Nanobody substitutions against an archaeal ParE toxin

The nanobody covered a patch of the ParE toxin, from an archaeal parDE type II toxin-antitoxin system, where the N-terminal strand ran beside helices and further strands. The surface mixed exposed aromatic side chains with acidic and basic ones. All structures and binding effects here came from computation rather than measurement.

Target sequence: MFDFDLSDELREWVRSSKDKALVERVKKKIGEIVSRDEETIDGYKNLRKPLEEFKRVHIGNFVLTFRVYKEKRFVFFHSLRHHDEAYRL

Starting nanobody: QVQLVESGGGLVQAGGSLRLSCAASGNLERLSGMGWYRQTPGSQRELVATIMAVVGKFAGNTNYVDSVKGRFTISGDNAKNTVYLQMSSLKPEDTAVYYCNLRASSSRGLETYDYWGQGTQVTVSS

Numbering is sequential along each chain, with no antibody scheme applied. Every substitution was made in the nanobody, on the working design (the best so far), and judged against it.

Trial 1, R30G/R103F/E111L, was likely a large setback for binding. R30 in CDR1 had formed a salt bridge with target D5, and R103 in CDR3 another with target D3, while E111 only grazed target F74. The variant could not be placed reliably on the target. Removing both positive charges from this acidic strand was a plausible cause.

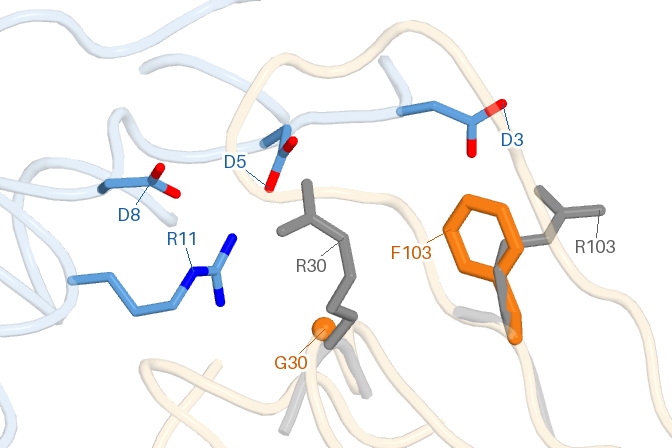
R103F and R30G overlaid on the earlier pose near target D3, D5, D8 and R11, with old side chains gray, new ones orange and target residues blue. Here and below, any dashes link polar atoms that lie close in one sampled model; the description keeps to bonds found in a majority of the models.

Trial 2 set S32P/G109E against the working design, which kept a large predicted advantage. S32 in CDR1 had rested on target F4, and the backbone of G109 in CDR3 had hydrogen-bonded to target K72. No dependable pose emerged. Adding proline and removing glycine both restrict a backbone, so either could have distorted its loop.

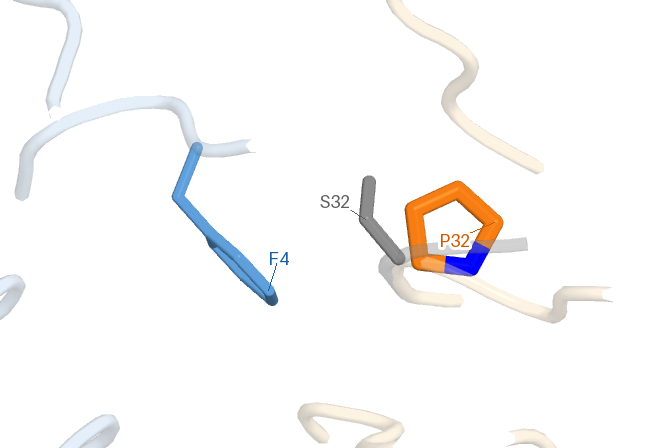
S32P overlaid on the earlier pose beside target F4.

In trial 3, R103Y/L110I appeared to disfavor binding strongly in the prediction. Tyrosine could not replace the charge that R103 offered target D3, and isoleucine changed the shape of a CDR3 side chain lying against target Y69 and F74. With the variant's placement uncertain, the two effects could not be separated.

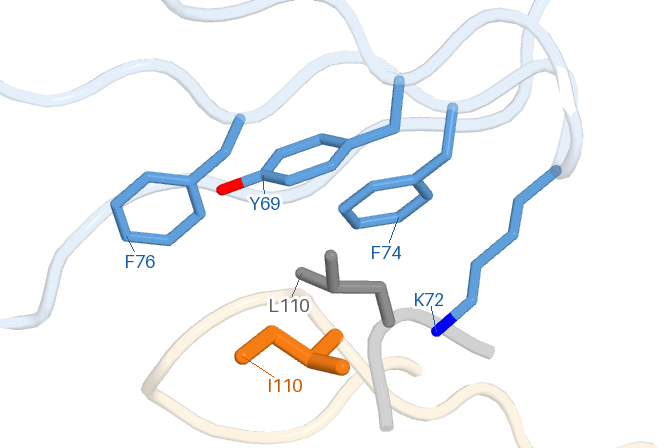
L110I with target Y69, K72, F74 and F76.

Trial 4, V54P/R103N, was likely a major step back. V54 in CDR2 had sat against target F4 and K27. Proline may have bent that loop, while asparagine gave up the salt bridge to target D3, but there was no trustworthy complex to confirm either explanation.

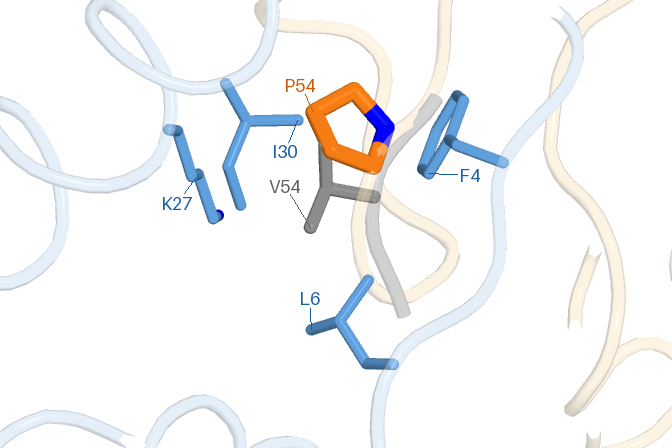
V54P overlaid on the earlier pose among target F4, L6, K27 and I30.

Trial 5 compared R30E/S32T/A53G with the working design, and predicted binding favored the working design by far. The variant found no settled pose. Glutamate at 30 might have suited the nearby target R11, but it would also have faced target D5 with a like charge. The other substitutions altered S32, which lay on target F4, and A53 in CDR2, which scarcely reached it.

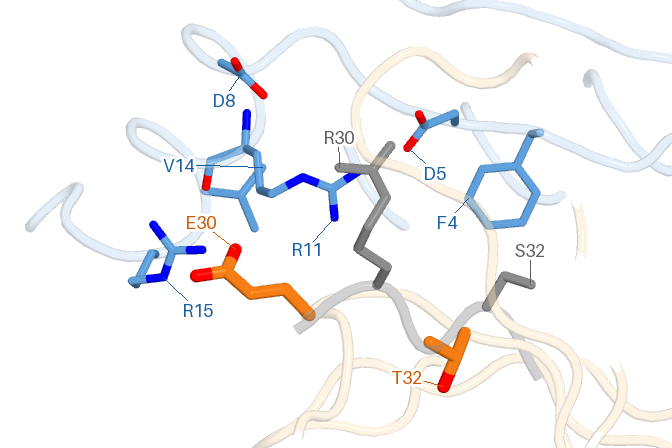
R30E and S32T overlaid on the earlier pose near target F4, D5, D8 and R11.

In trial 6, R30N/V54S was predicted to weaken binding greatly, and its position on the target was unresolved. Neutral asparagine could not keep the salt bridge to target D5. Serine put a small polar group where valine had covered target F4, probably a poor match for an aromatic ring.

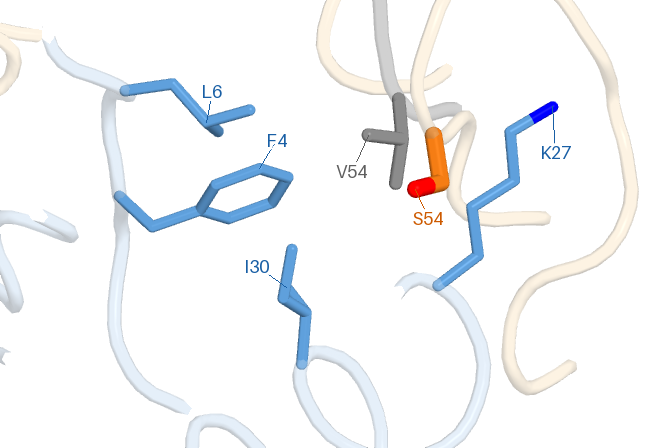
V54S overlaid on the earlier pose among target F4, L6, K27 and I30.

Trial 7, S105A/L110V, was likely an improvement and became the working design. In CDR3, alanine at 105 gave up serine's hydrogen bond to target D5 but still lay against that residue. Valine at 110 kept target Y69 and F74 and added contact with K72. The shorter side chain may have let the loop sit closer, although neither substitution was tested alone.

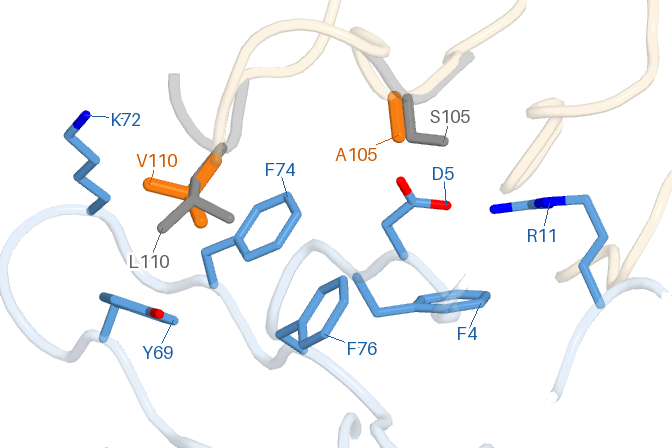
L110V and S105A with target D5, Y69, K72 and F74.

Trial 8 matched M52Q/E111Y against the working design, and the variant fell far behind in predicted binding. M52 in CDR2 had covered target F4 and G31, a nonpolar spot probably ill suited to glutamine's amide. Tyrosine added bulk at 111, on the fringe of target F74. The model gave no reliable arrangement for the variant.

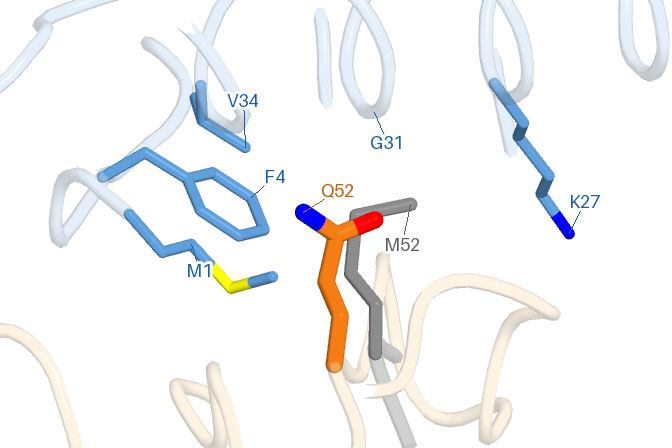
M52Q with target M1, F4, G31 and V34.

In trial 9, R30L/S106T/V110I appeared to disfavor binding heavily, with no convincing modelled pose. In the working design, R30 paired with both target D5 and D8, which leucine could not do. Isoleucine may also have crowded the fit against target Y69, K72 and F74. S106 in CDR3 had only brushed target D5.

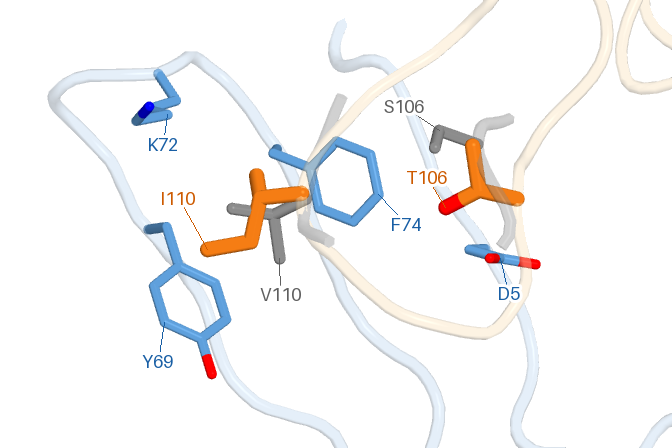
V110I and S106T with target D5, Y69, K72 and F74.

Trial 10, V54I/S107R/E111S, was likely a gain, and all three substitutions were carried forward. Isoleucine at 54 kept target F4 and K27 and traded contact with L6 for I30, perhaps filling the space between strand and helix better. Position 107 in CDR3 made no lasting contact before or after, and 111 stayed marginal to target F74. Nanobody T112 lost contact with F74. The contacts pointed toward isoleucine, but it was never tested separately.

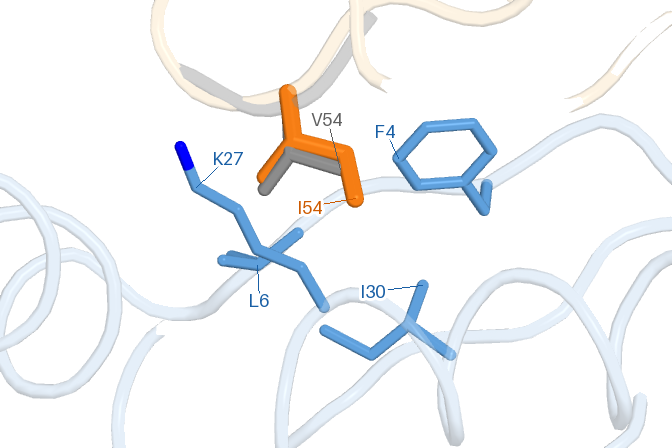
V54I among target F4, L6, K27 and I30.

Trial 11 put R103N/A105N against the working design, which held the predicted advantage. Asparagine at 105 stayed on target D5 and added hydrogen bonds to target R11 and the F4 backbone. However, asparagine at 103 hardly reached target D3, and nanobody R30 lost its salt bridge to D8. The new hydrogen bonds apparently did not repay the lost charge pairs.

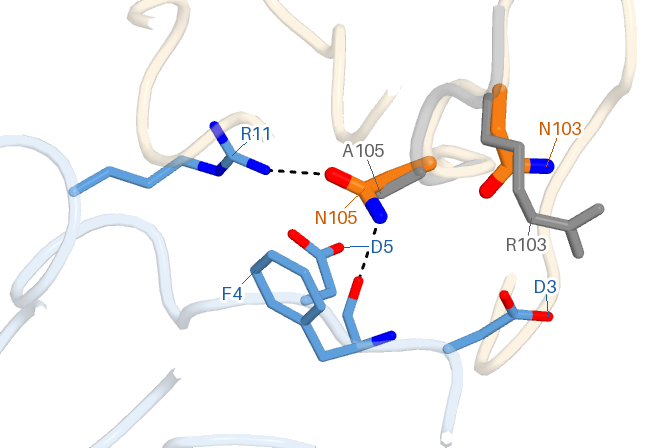
A105N and R103N with target D3, F4, D5 and R11.

In trial 12, A53V/K57D appeared to favor binding in the prediction and became the working design. K57 in CDR2 had made no stable contact, whereas aspartate formed a salt bridge with target K27, despite lying near the like-charged E24. Valine at 53 touched target F4 as faintly as alanine had, and nanobody R30 gained a hydrogen bond to the target L6 backbone. The charge reversal was the more obvious explanation, though valine may have helped shape the loop.

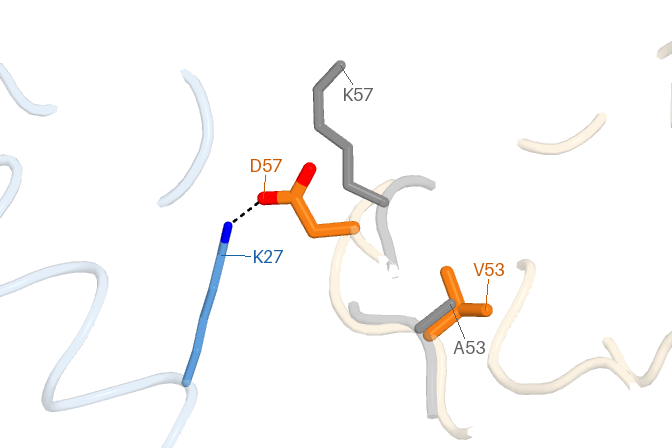
K57D and A53V with target K27.

Trial 13, R103T/R107Y/S111F, was likely a severe setback. In the working design, R107 now formed a salt bridge with target D8, so the variant lost both this and the R103 bridge to D3. Tyrosine at 107 lay on target D5 and F76 and made a backbone hydrogen bond to D5, while phenylalanine at 111 found no regular partner. Nanobody A105 left target D5, and V110 left Y69 and F74, suggesting that CDR3 had shifted out of place.

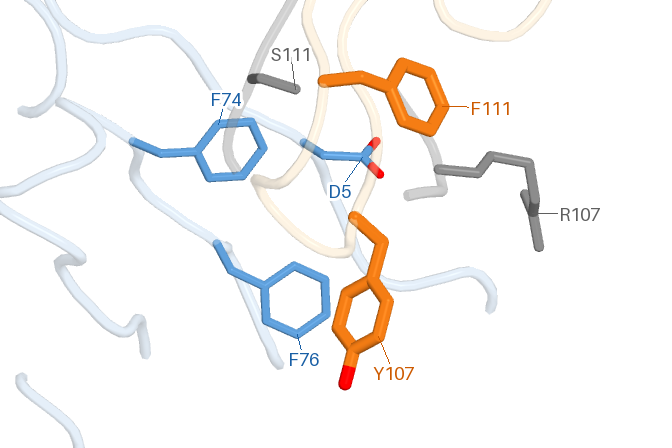
R107Y and S111F near target D5, F74 and F76, with the old nanobody overlaid on the new pose.

Trial 14 weighed S111T/T112L against the working design, and the predicted advantage went to the working design. Leucine at 112 in CDR3 kept contact with target D3 and added F74, while threonine at 111 lost serine's faint touch on F74. The contacts did not readily explain the decline.

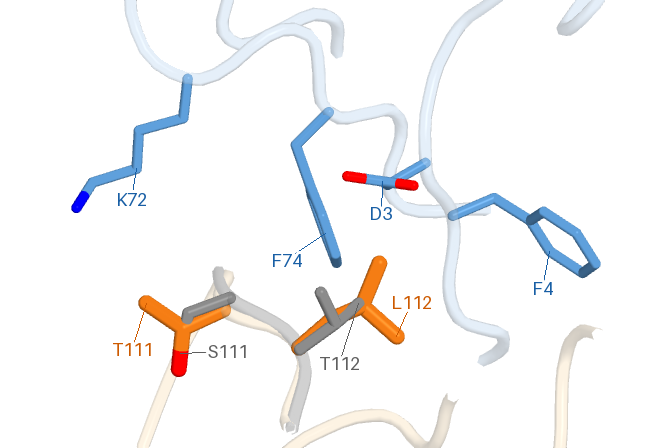
T112L and S111T with target D3, F4, K72 and F74.

In trial 15, M52Y/R107N appeared roughly neutral for predicted binding and was not kept. Tyrosine retained methionine's contacts with target M1, F4 and V34, lost G31, and hydrogen-bonded to the backbones of F2 and V34. Nanobody E29, V55 and N63 also gained contacts. On the other side, asparagine at 107 gave up the salt bridge to target D8, and nanobody R30 lost its bond to the L6 backbone. Gains and losses may have cancelled.

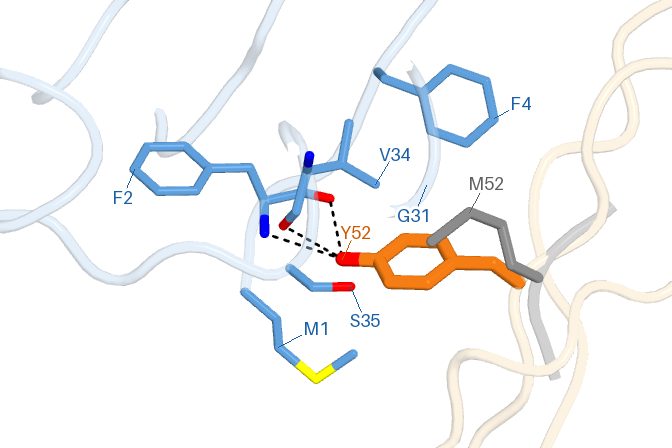
M52Y with target M1, F2, F4, G31 and V34.

Trial 16, E29W/V53L, was likely a setback. Tryptophan in CDR1 kept the backbone hydrogen bond to target R11 and spread over R11, E12 and R15, while leucine at 53 remained peripheral to target F4. Nanobody R30 lost its bond to the target L6 backbone, and D57 no longer lay near target E24. The extra bulk may have nudged both loops, but the contacts left the cause unclear.

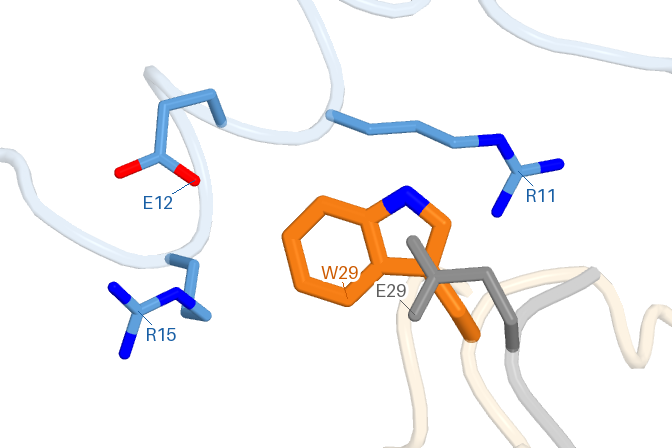
E29W with target R11, E12 and R15.

The best design overall came from trial 12 and carried A53V/V54I/K57D/S105A/S107R/L110V/E111S. It was predicted to bind far better than the starting nanobody, and its interface was modelled with confidence.

Final nanobody: QVQLVESGGGLVQAGGSLRLSCAASGNLERLSGMGWYRQTPGSQRELVATIMVIVGDFAGNTNYVDSVKGRFTISGDNAKNTVYLQMSSLKPEDTAVYYCNLRAASRRGVSTYDYWGQGTQVTVSS

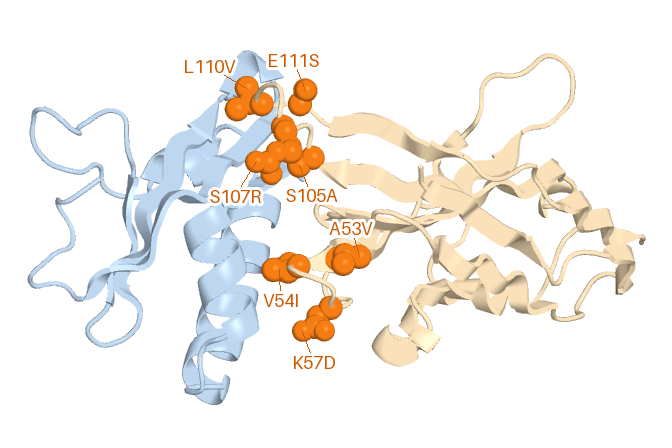
The final complex, with the target pale blue, the nanobody pale orange and side chains that differ from the start as orange spheres.

The predictions favored a binder that met the acidic target residues D3, D5 and D8 with arginines at 103, 30 and 107, and met target K27 with aspartate at 57. Every variant that replaced R30 or R103 fared worse, while one lacking R107 held level. Around target F4, the favored design placed nonpolar side chains: methionine at 52, where tyrosine also seemed tolerable, and isoleucine at 54. Valine at 55 covered target V14 and R15. In CDR3, compact side chains were preferred, with alanine at 105 on target D5 and valine at 110 against target Y69, K72 and F74.

The predictions argued against removing R30 or R103, proline at 32 or 54, glutamine at 52, serine at 54 and isoleucine at 110. Added bulk at 29, 111 or 112 brought no predicted benefit either, even where it created new contacts. Because every trial combined substitutions, each preference for a single position remained an inference.